A phenylalanine on one of the helices of the late competence development protein ComFB, from Pseudomonadota, offers a binder an aromatic ring to gather around. Hydrophobic neighbours extend this patch, and charged side chains border it. The binder examined here is a nanobody, numbered sequentially along its chain rather than by an antibody convention. All structures are computed, as is every gain, loss or absence of effect described; none has been measured.

Target sequence, possibly a single domain of the protein: MSLRDGINNFYERLVEDAIDATRQDSDTADFLTDVMCVALNRLPTRYYRHSIDMMFYLGDDELRAMKQKSLAAVQEARDFVESHQRD

Starting nanobody: QVQLQESGGGSVQPGGSLTLSCAASGYNVTIFIMGWFRQAPGKENEGVAAILWLSGSTTYADSVKGRFTISRDNAKDTVYLRMNSLKPEDTAIYYCASRVWNRILRRYEVYWGQGTQVTVSS

The phenylalanine is Phe56 of the target, and the nanobody surrounds it with Ile33, Phe37, Ala97, Arg99 and Val110. On one side, CDR2 meets the target helix carrying Arg13, Glu16 and Asp20. On the other, CDR3 reaches the target's Asp60, Leu63, Arg64 and Lys67. Each mutant is made from the current lead and compared with it, beginning with the starting sequence. All substitutions are in the nanobody.

## Isoleucine 59 and glutamine 107

The pair T59I and R107Q is predicted to be neutral. In CDR2, Thr59 hydrogen-bonds to the target's Arg13 and touches its Ile52 and Met55. Isoleucine, lacking a hydroxyl, keeps only packing contacts with Arg13 and Ile52. In CDR3, glutamine at 107 grazes the target's Asp60 and Arg64 just as arginine does. Small gains by the nanobody's Phe32 and Ser55 may offset the lost bond. The current lead is unchanged.

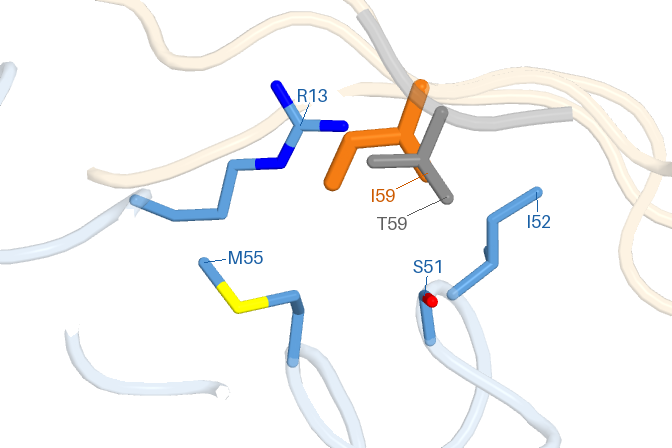
T59I beside the target's Arg13, Ser51, Ile52 and Met55, with the old side chain gray, the new one orange and target residues blue, as in all close-ups. Dashes in these pictures mark polar contacts in a single prediction; some don't hold up in repeat predictions, and the text doesn't count them.

## Tyrosines at 59 and 106

With T59Y and R106Y, predicted binding is weaker. Tyr59 still hydrogen-bonds to the target's Arg13 but leaves Ile52, while Tyr106 in CDR3 gains a backbone hydrogen bond to the target's Arg64. However, the nanobody's Ser57 and Thr58 both lose their bonds to Arg13. The bulky ring at 59 may disturb this polar network, although the two substitutions cannot be separated. Neither is kept.

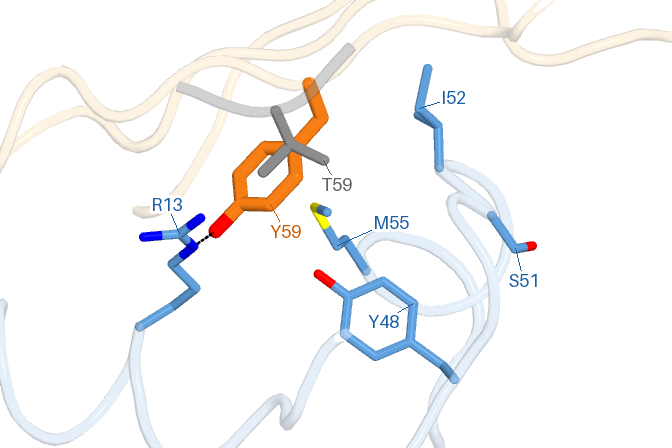
T59Y with the target's Arg13, Tyr48, Ser51, Ile52 and Met55.

## Tyrosine 55 and lysine 99

The mutant carrying S55Y and R99K ranks far worse, and it cannot be placed reliably on the target. In the current lead, Ser55 of CDR2 touches the target's Glu16, while Arg99 of CDR3 lies against Phe56 and Leu63 and hydrogen-bonds to the backbone of Met55 and Leu58. Lysine preserves the charge but lacks the flat guanidinium group that can bridge several acceptors. That is a plausible cause, as is crowding by tyrosine at 55.

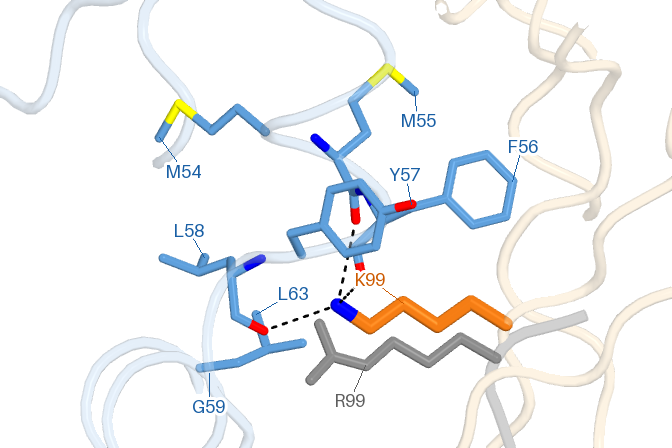
R99K beside the target segment from Met54 to Gly59, together with Leu63.

## Alanine 33

On its own, I33A is predicted to be beneficial. Ile33 of CDR1 touches the target's Met55 and Phe56, whereas alanine retains only Phe56, which now also reaches the nanobody's Ala50. Removing a branched side chain probably lets the target's ring settle more comfortably into the nanobody surface, an example of fit mattering more than hydrophobic bulk. This mutant becomes the current lead.

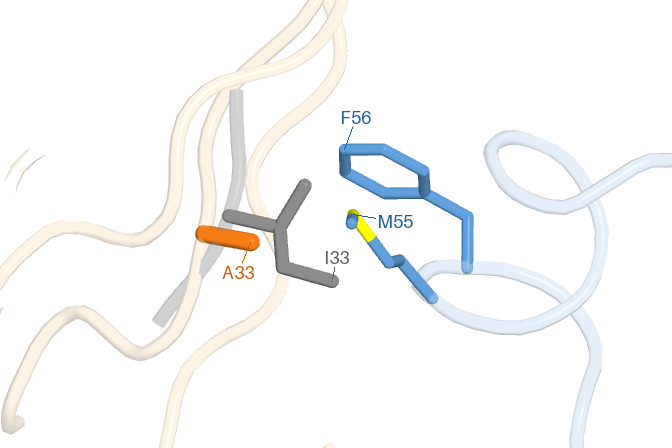
I33A next to the target's Met55 and Phe56.

## Phenylalanines at 52 and 55

Introducing L52F and S55F into CDR2 gives a mutant that is predicted to bind more weakly. Phe52 keeps leucine's contacts with the target's Arg13 and Met55 and adds Phe10, while Phe55 lies against Glu16 as well as Asp20. Meanwhile, the nanobody's Ser57 loses its hydrogen bond to Glu16, and Thr59 trades contact with Ile52 for a bond to Ser51. Covering acidic groups with a nonpolar ring may cost more than the extra packing returns. The pair is dropped.

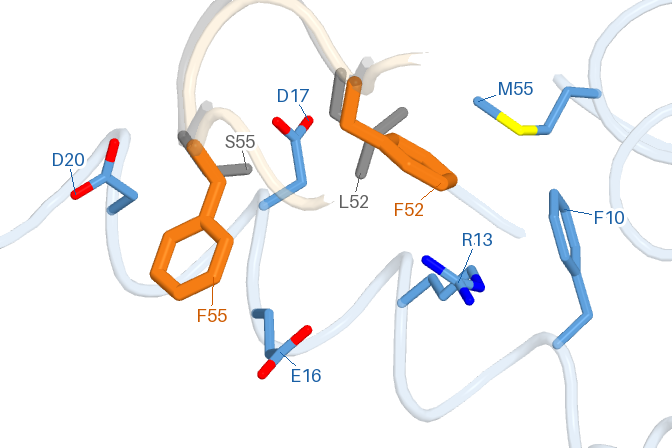
L52F and S55F among the target's Phe10, Arg13, Glu16, Asp17, Asp20 and Met55.

## Histidine 57 and leucine 110

Predicted binding is stronger with S57H and V110L. Serine at 57 hydrogen-bonds to the target's Arg13 and Glu16; histidine gives up Glu16 but both bonds to Arg13 and rests against it. In CDR3, the longer Leu110 keeps valine's contact with Phe56 and extends to the target's Tyr57. Either improvement in packing could outweigh the losses, which include the bond from the nanobody's Arg99 to the Met55 backbone. Both substitutions enter the current lead.

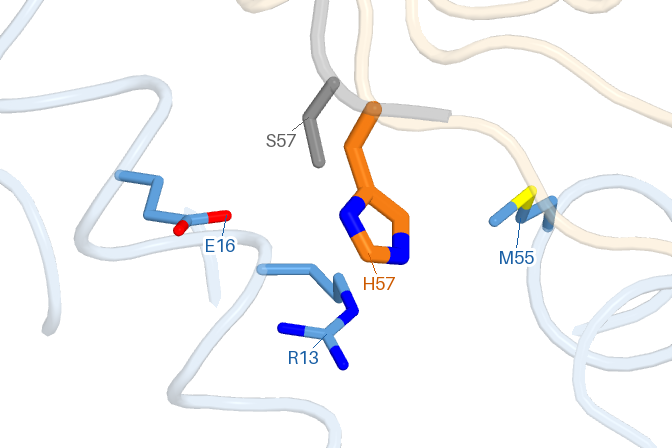
S57H with the target's Arg13, Glu16 and Met55.

## Tryptophan 32 and methionine 108

Together, F32W and Y108M are predicted to be strongly deleterious. Phe32 of CDR1 sits against the target's Leu14, Leu63 and Lys67; tryptophan loses Lys67 but adds Met55 and a hydrogen bond to Asp17. Tyr108 of CDR3 spans the target's Leu63, Arg64 and Lys67 and makes a backbone hydrogen bond to Asp60. Methionine merely touches Asp60 and Leu63. Neither position now engages Lys67, and this retreat from the helix may explain the decline.

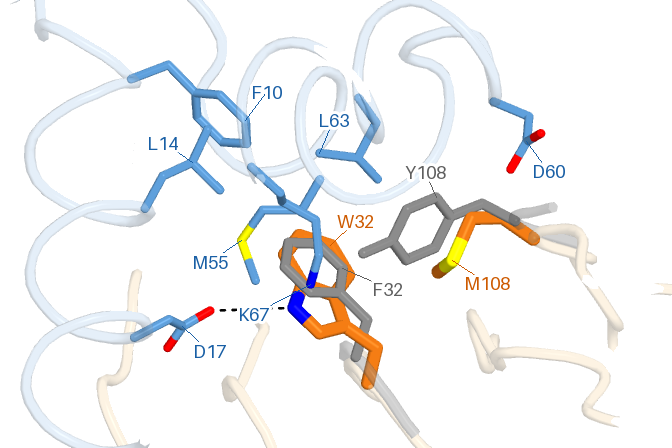
F32W and Y108M with the target's Phe10, Leu14, Asp17, Met55, Asp60, Leu63 and Lys67.

## Methionine 52 and tyrosine 57

The combination of L52M and H57Y is predicted to bind more tightly. Met52 touches the target's Arg13 and Met55, as leucine does, and tyrosine at 57 lies against Arg13 without histidine's hydrogen bond. The nanobody's Ala33 and Ala50 both gain contact with Met55, although Thr59 leaves Ile52. Flexible methionine may let the surfaces close up, and an aromatic face suits an arginine, but the credit cannot be divided. This mutant takes over as the current lead.

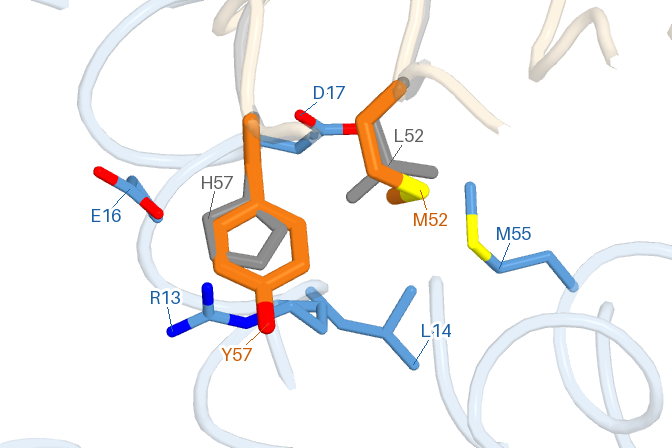
L52M and H57Y facing the target's Arg13, Leu14, Glu16, Asp17 and Met55.

## Aspartate 99 and glutamine 108

For R99D with Y108Q, predicted binding is much weaker, and no trustworthy arrangement of the complex emerges. In the current lead, Arg99 rests on the target's Phe56 and hydrogen-bonds to the backbone of Phe56 and Leu58. Aspartate is short, cannot donate such bonds, and would bring negative charge toward backbone carbonyls. Glutamine simultaneously removes the ring that covers the target's Leu63, Arg64 and Lys67, so both substitutions may contribute.

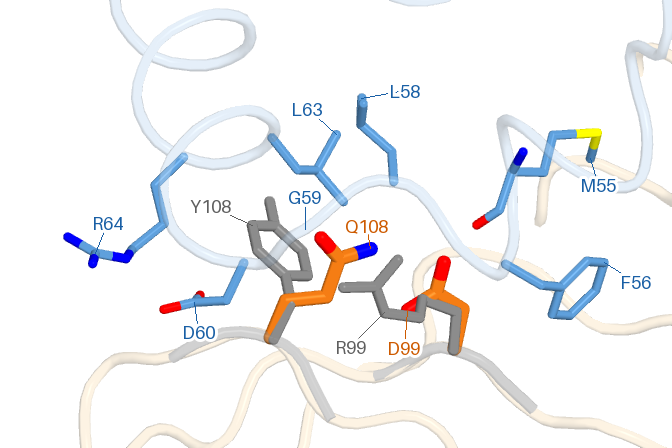
R99D and Y108Q, overlaid on the earlier design's pose, with the target's Met55, Phe56, Leu58, Asp60, Leu63 and Arg64.

## Threonine 107

The single substitution R107T leaves predicted binding essentially unchanged. Arginine only brushes the target's Asp60 and Arg64, whereas threonine settles against Asp60; elsewhere, the nanobody's Met52 loses contact with Arg13. The positive charge at 107 seems to contribute little despite the nearby aspartate. The current lead retains arginine.

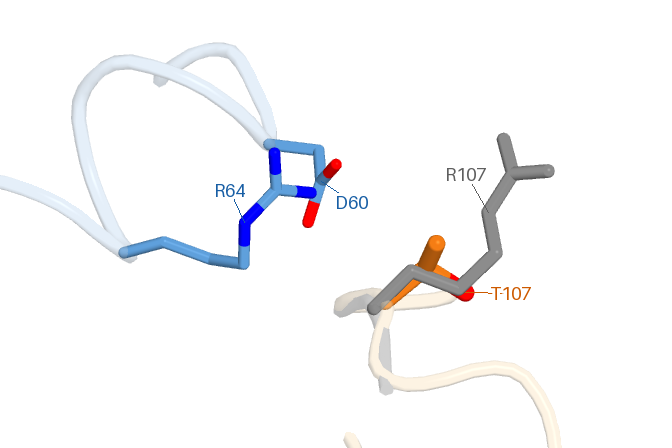
R107T near the target's Asp60 and Arg64.

## Glycine 107 and glutamine 108

A mutant combining R107G and Y108Q ranks worse. Glycine makes no lasting contact, and glutamine touches the target's Asp60 and Leu63 but loses Arg64, Lys67 and the backbone hydrogen bond. The nanobody's Arg99 rearranges, moving a backbone bond from Phe56 to Met55, touching Leu63 and forming a salt bridge with Asp60, which may soften the loss. Since position 107 tolerates threonine, the missing tyrosine is the likelier cause.

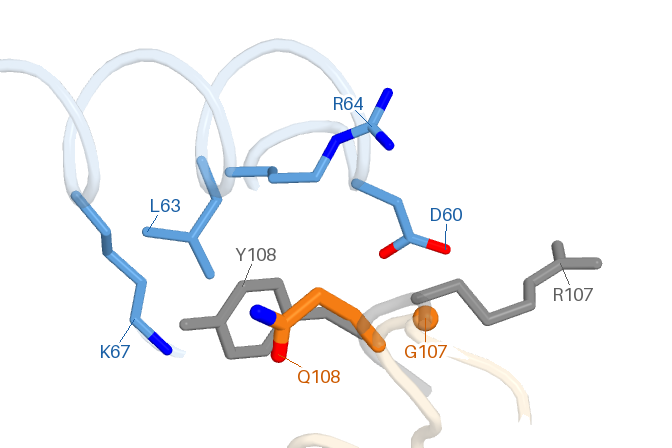
Y108Q and R107G beside the target's Asp60, Leu63, Arg64 and Lys67.

## Tryptophan 32 and isoleucine 57

Pairing F32W with Y57I is predicted to be deleterious. This time Trp32 keeps all of phenylalanine's partners while adding the target's Met55 and a hydrogen bond to Asp17. Isoleucine at 57 touches the target's Arg13 and Glu16 but offers no aromatic face. Contacts also shift elsewhere, with the nanobody's Ala33 and Met52 losing Met55. Tryptophan may displace these neighbours, or the missing ring at 57 may matter. Neither substitution is adopted.

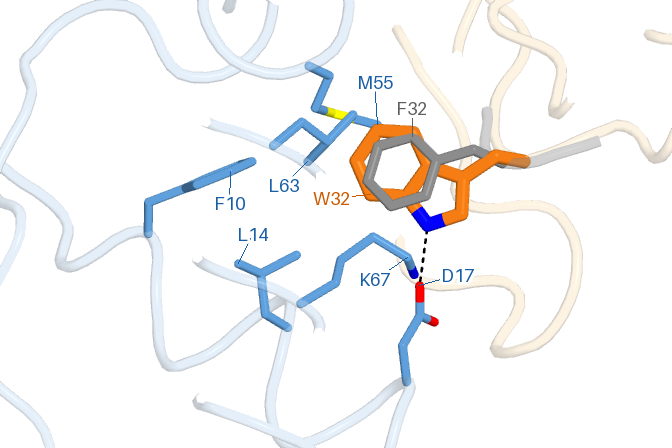
F32W among the target's Phe10, Leu14, Asp17, Met55, Leu63 and Lys67.

## Leucine 108

With Y108L alone, the nanobody is predicted to bind far more weakly. Like methionine and glutamine, leucine touches the target's Asp60 and Leu63 but loses Arg64, Lys67 and the backbone hydrogen bond, and contacts around Met55 reshuffle. This mutant isolates position 108 and shows that hydrophobicity is not enough there. The long, flat tyrosine probably lies along the arginine and lysine side chains while holding its own backbone in position.

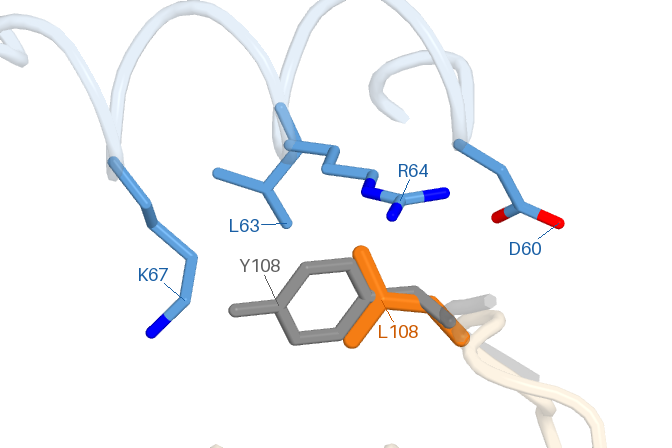
Y108L with the target's Asp60, Leu63, Arg64 and Lys67.

## Aspartate 33 and proline 97

The substitutions A33D and A97P yield a mutant that ranks far worse and has no dependable docked structure. In the current lead, both alanines touch the target's Phe56, and Ala33 also meets Met55. Aspartate would bury a charge against these nonpolar groups, while proline could distort the backbone at the base of CDR3. Either might disrupt the centre of the interface.

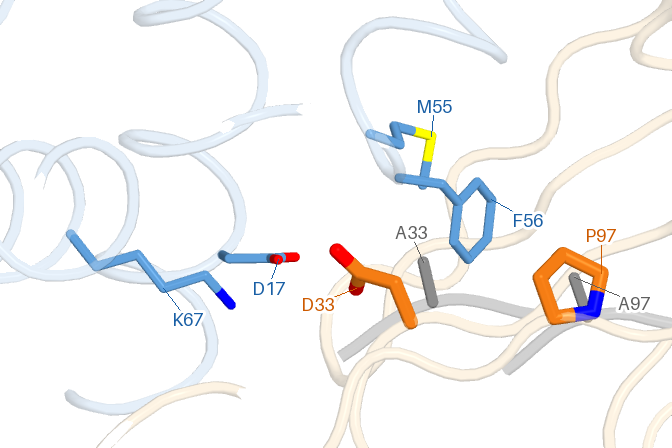
A33D and A97P with the target's Asp17, Met55, Phe56 and Lys67.

## Glutamine 55 and threonine 98

Predicted binding is much weaker after S55Q and S98T. Ser55 only skims the target's Glu16, Asp17 and Asp20, and glutamine comes to rest against Glu16. Position 98 in CDR3 remains marginal to the target's Phe56 with either side chain. The nanobody's Ala33 and Ala50 lose contact with Met55, but these modest differences do not explain so large a decline.

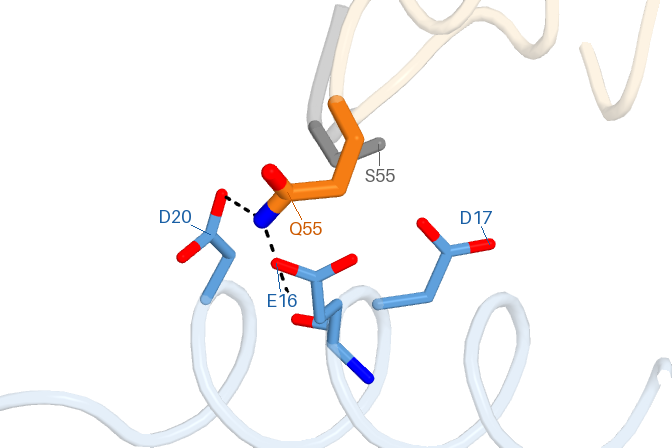
S55Q beside the target's Glu16, Asp17 and Asp20.

## Arginine 57 and asparagine 107

The mutant bearing Y57R and R107N is predicted to bind more weakly. Arginine at 57 forms a salt bridge with the target's Glu16, but it also places positive charge next to Arg13, where tyrosine presents a neutral ring. Asn107 stays on the fringe of the target's Asp60 and Arg64. Repulsion and the lost ring at 57 probably outweigh the salt bridge, and the current lead stands.

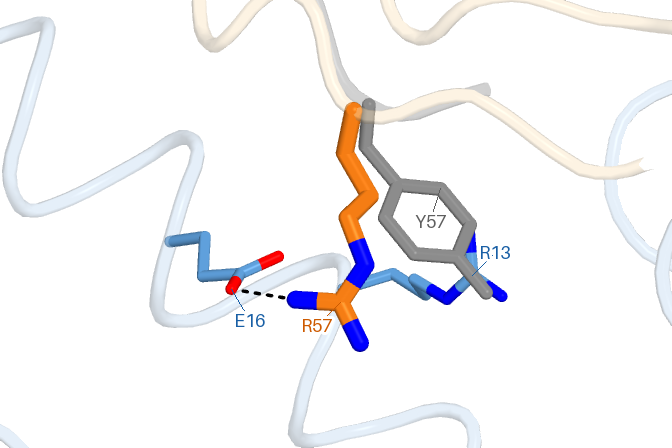
Y57R with the target's Arg13 and Glu16.

## Phenylalanine 57

By itself, Y57F is predicted to be neutral. Phenylalanine lies against the target's Arg13 just as tyrosine does, which suggests that the ring supplies the interaction and the hydroxyl adds little. Tyrosine is retained.

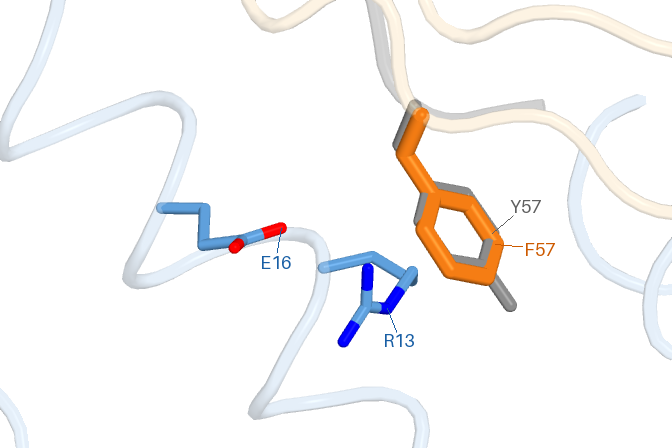
Y57F next to the target's Arg13 and Glu16.

## The resulting design

The best design overall is the mutant that introduces L52M and H57Y. It differs from the starting nanobody by I33A, L52M, S57Y and V110L, is predicted to bind far more tightly, and has a confidently modelled interface.

Its sequence: QVQLQESGGGSVQPGGSLTLSCAASGYNVTIFAMGWFRQAPGKENEGVAAIMWLSGYTTYADSVKGRFTISRDNAKDTVYLRMNSLKPEDTAIYYCASRVWNRILRRYELYWGQGTQVTVSS

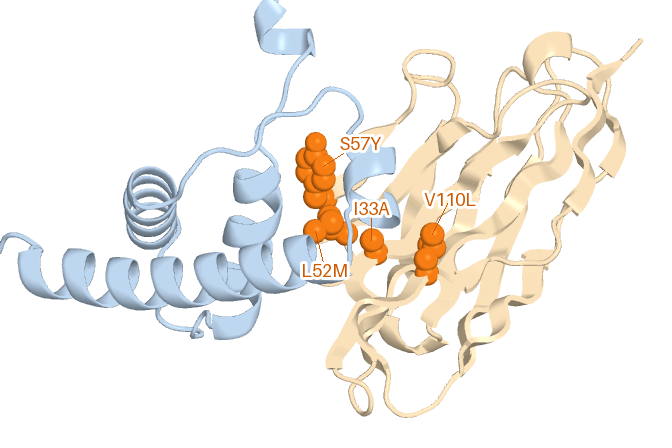
The whole final complex, with the target pale blue, the nanobody pale orange and side chains that differ from the start as orange spheres.

The predictions favor a close-fitting, nonpolar seat for the target's Met55 and Phe56. Small alanines at nanobody positions 33, 50 and 97 line it, while Phe37, Leu110 and Trp112 cover the target's adjacent Tyr57. Arg99 ties this patch to the target backbone. Of these positions, only 33 is varied in isolation, and there alanine is preferred to isoleucine.

On the flanks, the predictions favor aromatic rings against the target's basic side chains. Tyr108 has the clearest support, spanning Leu63, Arg64 and Lys67, with Phe32 alongside on Leu14, Leu63 and Lys67. Tyrosine or phenylalanine at 57 suits Arg13, accompanied by Met52, whereas position 107 accepts varied side chains.

The substitution most clearly to be avoided is loss of the ring at 108. Paired substitutions also argue, less directly, against replacing Arg99, enlarging Phe32 or Ser55, putting charge or proline beside the target's Phe56, and bringing positive charge near its Arg13. Added contacts or salt bridges do not in themselves ensure stronger predicted binding at this site.